The target is bacterial single-stranded DNA-binding protein.

Target sequence: MLNRVELIGHIGQTPEIRYTQDKKAIANLSVATSESYKDKDGNKQENTEWHRVVAFGKLAEIIGEYCGKGQLIYVAGKIRTRKWTDKEGQERYTTEIVANEMKMLSKKDGTASESHDQQAQPSDFPEDDEIPF

Starting minibinder: SSREEIIDEFWDFFIDLMFNEEVMKKAKKKGLEDDFFDAMYKAYEAIEKMDNNEDLSDEEFEKLSNKFYDVIADFFKKLQ

Folding the sequences together gives this model.
């Protein structure tokens, strides 16, 4: 069987980075993908989807060091959906991507201390607090 | 195929636990937040090794499966 997702999109908020006691990294980020189309009246419409991404280890370290809000990235990984119950007793389903590949697409590589001067492009999306850290 | 199903179940269990708000709330209350993330990282490593190594012997696969459960069980003993 195959479970693989590939995304190219913009980082929504500054990635959240946590380190274990052994200095292993865990990163959480949101990625926005947008599609434009014209409706039957010829008007431009835009559809934006928000994706929750988690990464571990060296990949998470790179995300924490080099990635920021609005940056264009490529992400690949596994997709998983979990069920949970909110404060009001309603069942909710949340889909996360466990990343195993990432590439920065909006900056030249070649320096270890690259700045994140790129403009944020997607609109802010409401932060979901399904990830407690 | 059977290993794929087992690995898939490990991923589902891992994700349900990693993002479980009740577990995190209890861990924070007891000062075990760092222990929780240490356990989750080790559990992640065990699944990754099972998932990315097609040539594992049955013994090696069983050891990784046991490591996954043992790391989580040891953490929940601390939560009690």
């Amino acid at each position: 069987m195959l479970n693989r997702v590939e995304l190219i999109g913009h980082i929504g908020q500054t990635p959240e980075i946590r380190y274990t006691q052994d200095k292993k990294a865990i990163a959480n980020l949101s990625v926005a993908t947008s599609e434009s189309y014209k409706d039957k009246d010829g008007n431009k419409q835009e559809n934006t989807e928000w994706h929750r991404v988690v990464a571990f280890g060296k990949l998470a370290e790179i995300i924490g060091e080099y990635c920021g809000k609005g940056q264009l990235i490529y992400v690949a990984g596994k997709i998983r959906t979990r069920k949970w119950t909110d404060k009001e007793g309603q069942e909710r389903y949340t889909t996360e991507i466990v990343a195993n590949e990432m590439k920065m697409l909006s900056k030249k590589d070649g320096t270890a201390s690259e700045s994140h001067d790129q403009q944020a492009q997607p609109s802010d999306f409401p932060e979901d607090d399904e990830i407690p850290f | 195929s059977s290993r794929e199903e087992i690995i898939d179940e490990f991923w589902d269990f891992f994700i349900d636990l990693m993002f479980n708000e009740e577990v995190m709330k209890k861990a924070k209350k007891k000062g075990l937040e760092d222990d929780f993330f240490d356990a989750m990282y080790k559990a992640y490593e065990a699944i990754e090794k099972m998932d990315n190594n097609e040539d594992l012997s049955d013994e090696e696969f069983e050891k990784l499966s046991n490591k996954f459960y043992d790391v989580i069980a040891d953490f929940f003993k601390k939560l009690q």

Every structure and outcome here is a computer model's prediction about the interface, not a measurement.

The first step changes the binder's isoleucine 15 to phenylalanine and tyrosine 44 to histidine. By the model, binding is about as likely as before. The starting design has no reliable position on the target, whereas this variant sets Phe15, in helix 1, against the target's Arg80, Glu96, Ile97 and Val98, and His44, in helix 3, against its Phe56. These contacts bring no clear advantage, so the start remains the parent sequence, the design on which the next step builds.

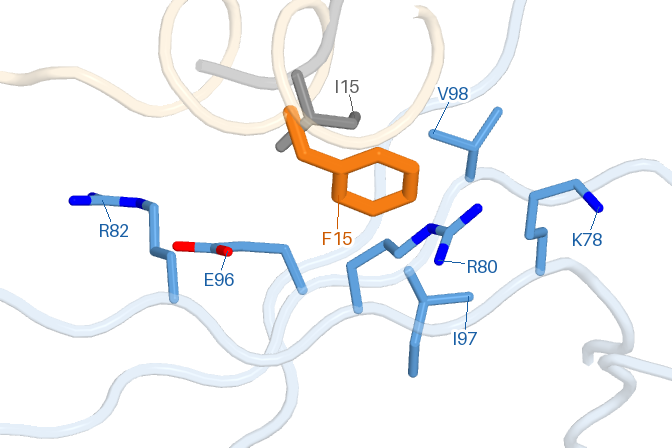
Isoleucine 15 to phenylalanine, with the old side chain gray, the new one orange, and target residues including Arg80, Glu96 and Val98 blue. Only one of the repeated predictions is pictured each time, with dashes for its possible hydrogen bonds; a bond that most other predictions lack is treated as absent in the text.

Pairing aspartate 34 to glutamine with tyrosine 44 to histidine leaves the predicted chance of binding essentially unchanged. Both substitutions lie in helix 3, but the model cannot place this binder with confidence, so there are no contacts to compare. Neither is kept.

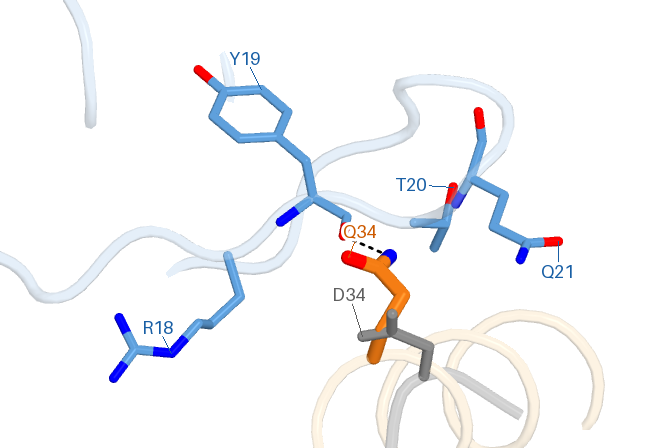
Aspartate 34 to glutamine, with the target's Arg18, Tyr19, Thr20 and Gln21.

Next come aspartate 35 to glutamate and tyrosine 44 to lysine, and the model finds the result less likely to bind. Helix 3 gains a longer acid and trades a ring for a flexible positive charge. With neither design reliably docked, contacts cannot explain the drop.

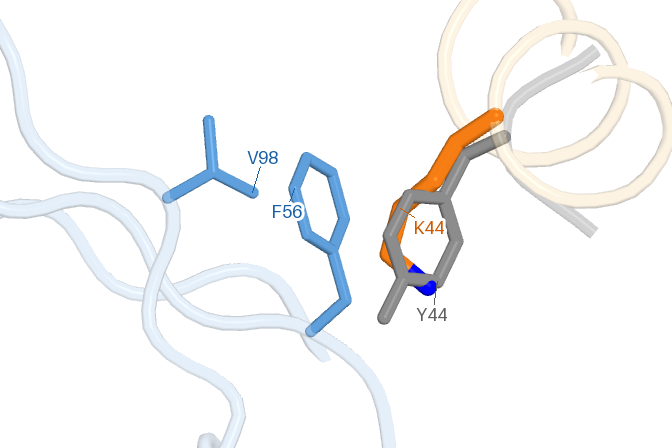
Tyrosine 44 to lysine, with the target's Phe56 and Val98.

Changing glutamate 4 to leucine and phenylalanine 19 to methionine, both in helix 1, makes binding less likely in the model. The binder's position is still uncertain, leaving the cause open, and the parent sequence stands.

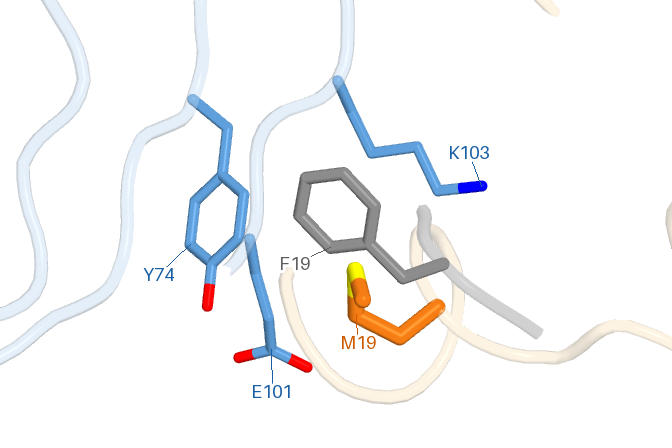
Phenylalanine 19 to methionine, with the old binder overlaid on the new pose and the target's Tyr74, Glu101 and Lys103 drawn.

The fifth step combines isoleucine 15 to phenylalanine with lysine 42 to tyrosine. This design is more likely to bind, by the model, and becomes the parent sequence. Unlike the start, it settles into a defined site. Phe15 rests on the target's Lys78, Arg80, Glu96 and Val98, while Tyr42, in helix 3, hydrogen bonds to Asp22 in a target loop.

Long charged side chains have greasy stems, which plausibly join the valine to make a bed for a flat ring. Phe15 also appeared in the first step without a gain, however, so it cannot take the credit alone.

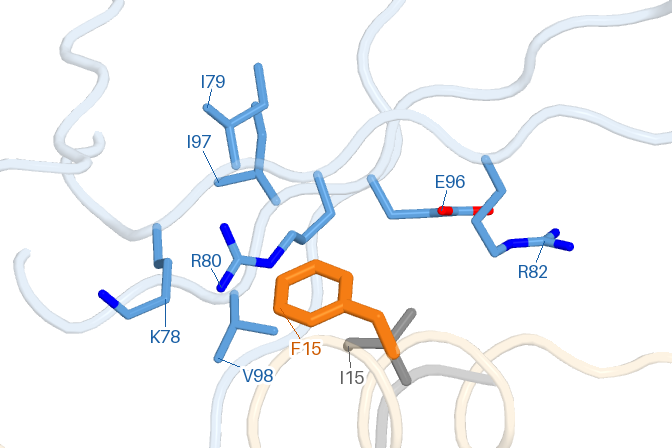
Isoleucine 15 to phenylalanine, with target residues including Lys78, Arg80, Glu96 and Val98.

With phenylalanine 15 to leucine and tyrosine 41 to histidine, predicted binding becomes far less likely. In the parent sequence, Tyr41 reaches from helix 3 across the target's Thr20, Lys24, Ile26, Phe56 and Gly57. Shrinking it and Phe15 together probably weakens two separate patches, and the variant has no dependable placement.

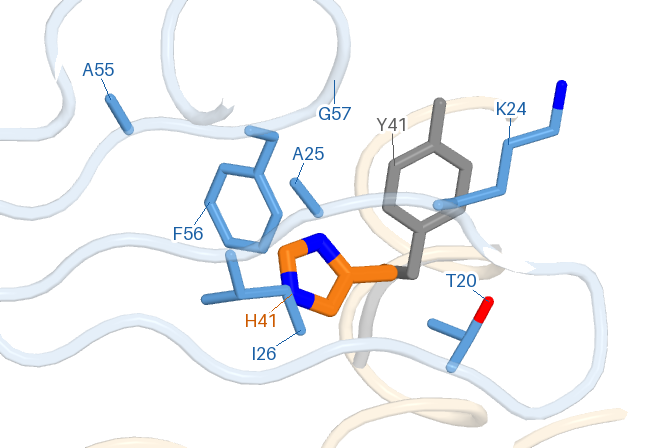
Tyrosine 41 to histidine, overlaid on the earlier pose, with target residues including Thr20, Lys24, Ile26 and Phe56.

The next step changes phenylalanine 19 to lysine and tyrosine 44 to leucine. The model judges it much less likely to bind. Phe19 had lain against the target's Val54 and Glu96, with a backbone hydrogen bond to Arg82, and Tyr44 had covered the target's Phe56 and Val98. The defined docking disappears, perhaps because two rings are lost and a positive charge arrives near a valine and an arginine.

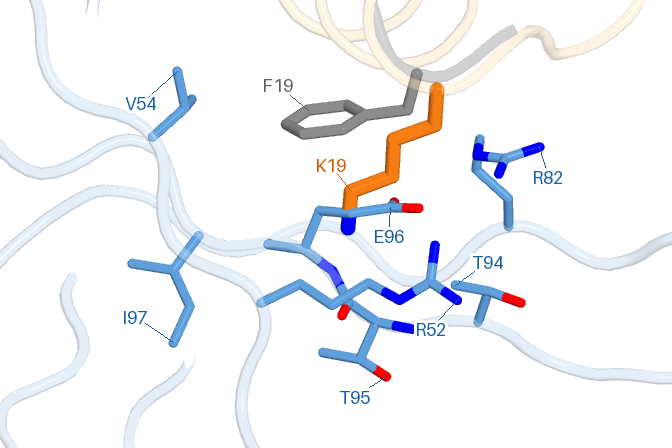
Phenylalanine 19 to lysine, overlaid on the earlier pose, with target residues including Arg52, Val54, Arg82 and Glu96.

Phenylalanine 37 to tyrosine plus tyrosine 41 to leucine gives a design modelled as less likely to bind. The original rings sit a turn apart on helix 3 and share the target's Ile26, with Phe37 also meeting its Arg18. The variant cannot be placed reliably; either the added hydroxyl or the missing ring could disturb this patch.

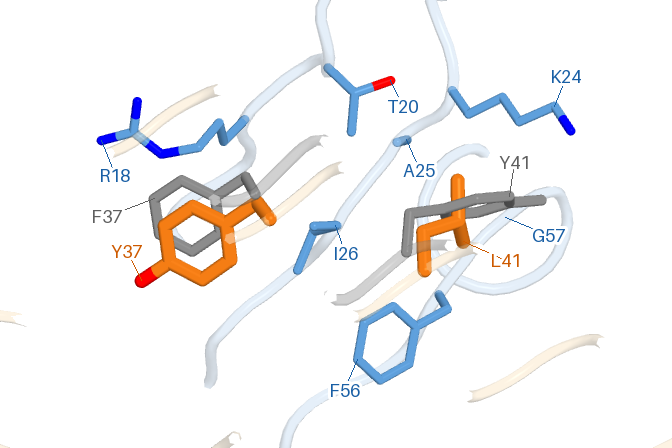
Tyrosine 41 to leucine and phenylalanine 37 to tyrosine, with target residues including Arg18, Thr20, Ile26 and Phe56.

Changing phenylalanine 15 to glutamate and tyrosine 41 to asparagine sharply lowers the predicted likelihood of binding. Smaller polar groups replace the rings that covered the target's Val98 and Ile26, and no clear arrangement survives. As in the sixth step, the likely cost is lost packing surface, though the two positions cannot be separated.

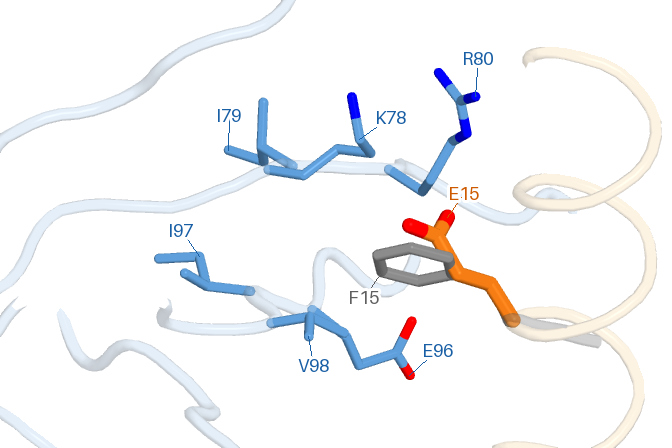
Phenylalanine 15 to glutamate, overlaid on the earlier pose, with target residues including Lys78, Arg80, Glu96 and Val98.

The tenth step takes phenylalanine 19 to tryptophan and phenylalanine 37 to tyrosine. Binding is less likely, by the model. Both residues stay aromatic, yet the binder's position becomes uncertain. The sites by the target's Val54 and Ile26 may be sensitive to extra bulk or polarity, although either substitution could be responsible.

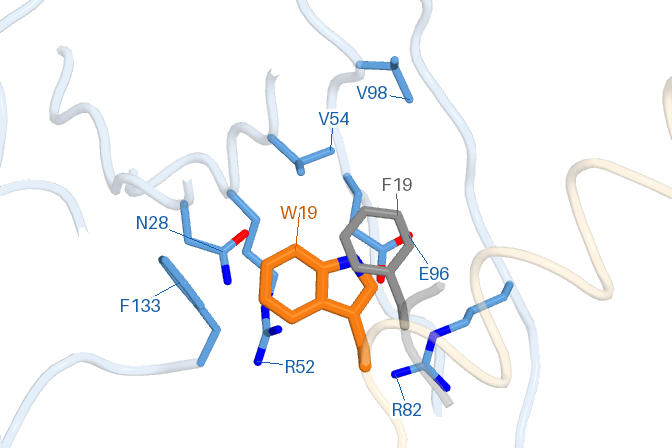
Phenylalanine 19 to tryptophan, with target residues including Arg52, Val54, Arg82 and Glu96.

After phenylalanine 15 to histidine and phenylalanine 19 to valine, the model considers binding far less likely. The two phenylalanines had flanked the target's Glu96 from neighboring turns of helix 1. A more polar ring and a short branched side chain presumably cannot cover the same ground, and the variant finds no convincing fit. The fifth step's design is still the parent sequence.

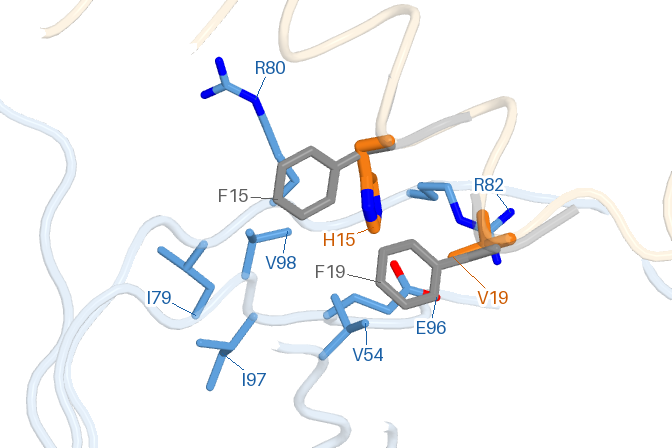
Phenylalanine 15 to histidine and phenylalanine 19 to valine, overlaid on the earlier pose, with target residues including Val54, Arg80, Glu96 and Val98.

Glutamate 21 to aspartate comes next, together with tyrosine 44 to histidine. The variant is far more likely to bind, by the model, and both substitutions carry forward. Glu21, in helix 2, had no lasting contact, but the shorter Asp21 forms a salt bridge with the target's Arg52, perhaps because its charge is better positioned. His44 keeps the tyrosine's contact with the target's Phe56 and gives up Val98.

The rest of the interface adjusts too. The binder's Trp11 and Phe14 now reach that valine, and its Asp12 swaps a salt bridge with the target's Arg80 for a backbone hydrogen bond. Binder Met18 leaves target Phe56, and binder Phe19 loses its backbone bond to target Arg82. His44 brought no gain in two earlier pairings, so the benefit may come from Asp21 or from the combination in this background.

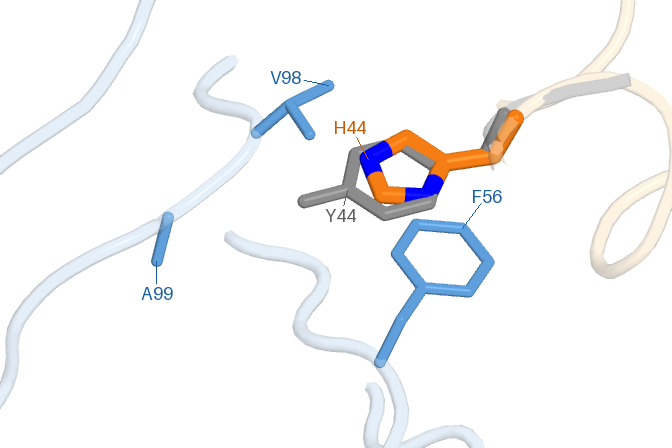
Tyrosine 44 to histidine, with the target's Phe56, Val98 and Ala99.

Changing tryptophan 11 to glutamine and glutamate 33 to glutamine leaves the design much less likely to bind in the model. Trp11 had leaned on the target's Lys78 and Val98, while Glu33 formed a salt bridge with its Arg18. Glutamine offers neither a broad ring nor a charge, which may be why the binder no longer docks reliably.

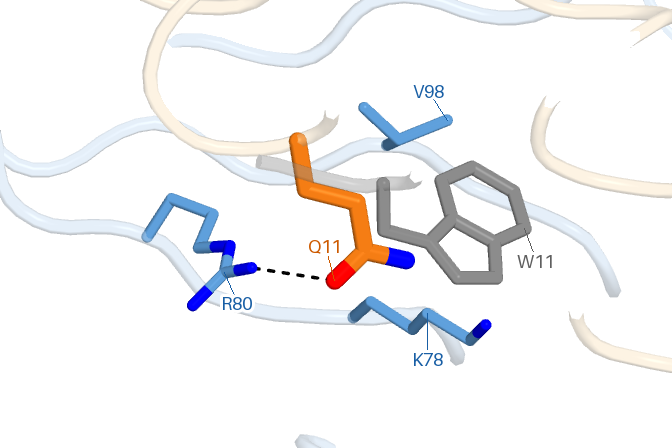
Tryptophan 11 to glutamine, with the target's Lys78, Arg80 and Val98.

With methionine 18 to phenylalanine and aspartate 55 to asparagine, the computed chance of binding falls steeply. Met18, in helix 1, touched the target's Val54, and Phe18 reaches its Phe56 as well. Binder position 55, in a loop, makes no steady contact either way.

Elsewhere, binder Phe14 loses target Val98, Asp12 returns to its salt bridge with target Arg80, and Phe19's backbone bond moves from target Arg52 to Arg82. The rigid ring may be nudging helix 1 toward its earlier arrangement, though an effect of the loop's lost charge cannot be excluded.

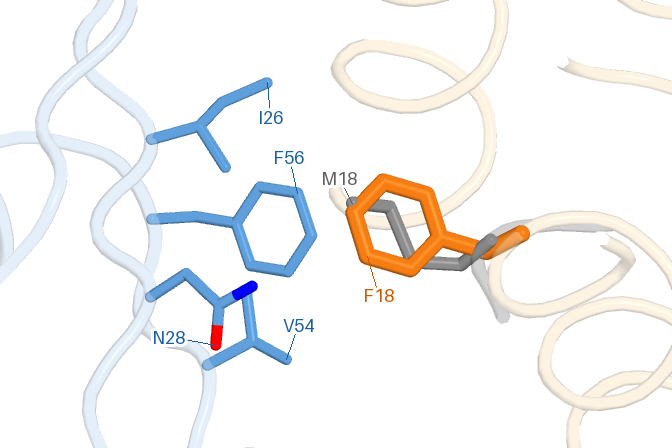
Methionine 18 to phenylalanine, with the target's Ile26, Asn28, Val54 and Phe56.

The following step changes phenylalanine 10 to alanine and phenylalanine 76 to leucine. The model rates this design more likely to bind, and it becomes the parent sequence. These positions, in helices 1 and 4, have no persistent contact with the target before or after, so contacts do not explain the gain. Smaller side chains might let the binder's own helices settle differently.

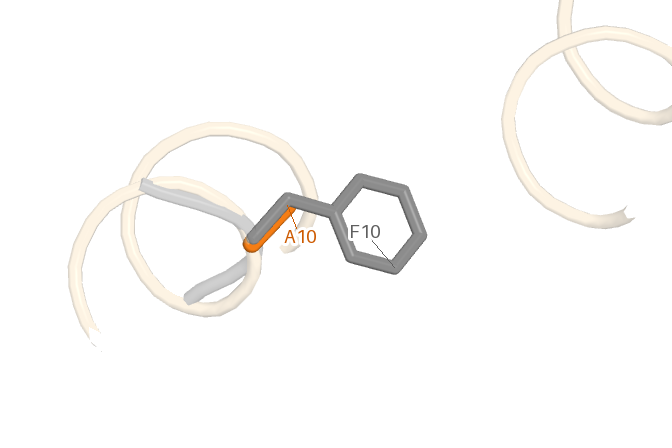
Phenylalanine 10 to alanine, with no target residue close enough to draw.

Aspartate 8 to threonine, paired with phenylalanine 19 to tryptophan, makes predicted binding far less likely. Asp8 only grazed the target's Met1, and Thr8 has no steady partner. Trp19 still lies against the target's Arg52, Val54 and Glu96, but lacks Phe19's contact with Val98 and backbone bond to Arg52. The binder's Asp21 also loses its salt bridge, and its Trp11 slips off target Val98. The larger ring may not fit here, consistent with the tenth step, although tryptophan is never tested alone.

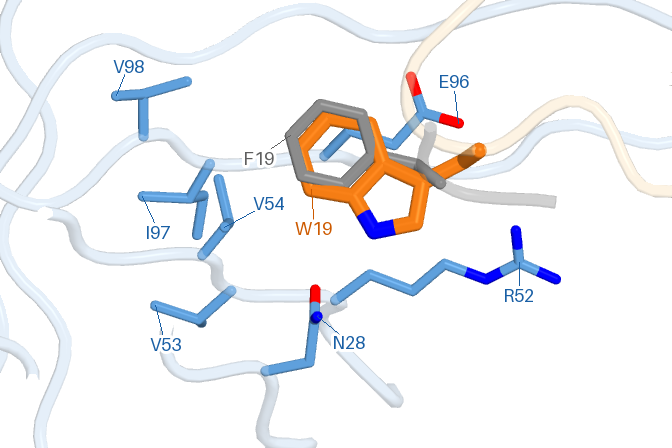
Phenylalanine 19 to tryptophan, with target residues including Arg52, Val54, Glu96 and Val98.

The best design is therefore the one from the fifteenth step, far more likely to bind than the start, by the model, and with a confidently predicted interface. It carries phenylalanine 10 to alanine, isoleucine 15 to phenylalanine, glutamate 21 to aspartate, lysine 42 to tyrosine, tyrosine 44 to histidine and phenylalanine 76 to leucine.

Final sequence: SSREEIIDEAWDFFFDLMFNDEVMKKAKKKGLEDDFFDAMYYAHEAIEKMDNNEDLSDEEFEKLSNKFYDVIADFLKKLQ

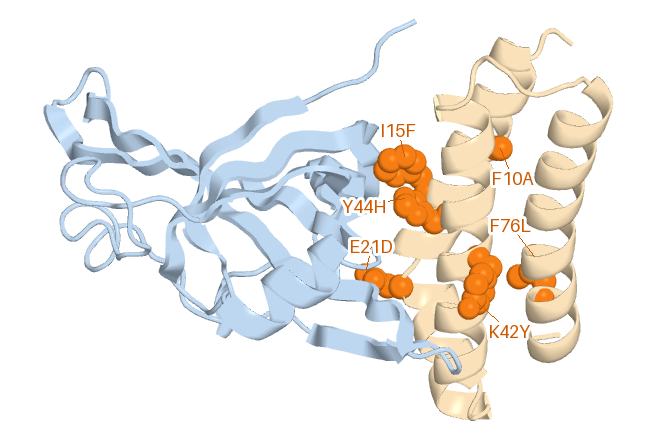
The whole final complex, with the target pale blue, the binder pale orange and the side chains that differ from the start as orange spheres.

For this target, the predictions favor a binder that covers the exposed strands with well-fitted, mostly aromatic side chains. On helix 1, Trp11, Phe14, Phe15 and Phe19 gather around the target's Val98, while flexible Met18 meets its Val54. On helix 3, Phe37 and Tyr41 cover the target's Ile26, and Tyr41 and His44 meet its Phe56.

Around those rings, the favored design answers the target's positive charges with acids: binder Asp16 pairs with Arg80 and Arg82, Asp21 with Arg52, Glu33 with Arg18, and Asp51 with Lys78. The binder's Asp38 and Tyr42 add hydrogen bonds to the target loop at Gln21 and Asp22.

Because substitutions came in pairs, the cautions are inferences. The predictions argue against smaller or more polar replacements for the rings at binder positions 11, 15, 19 and 41, and against removing the charge at 33. They also discourage extra bulk, favoring methionine at 18 and plain phenylalanine at 19 and 37.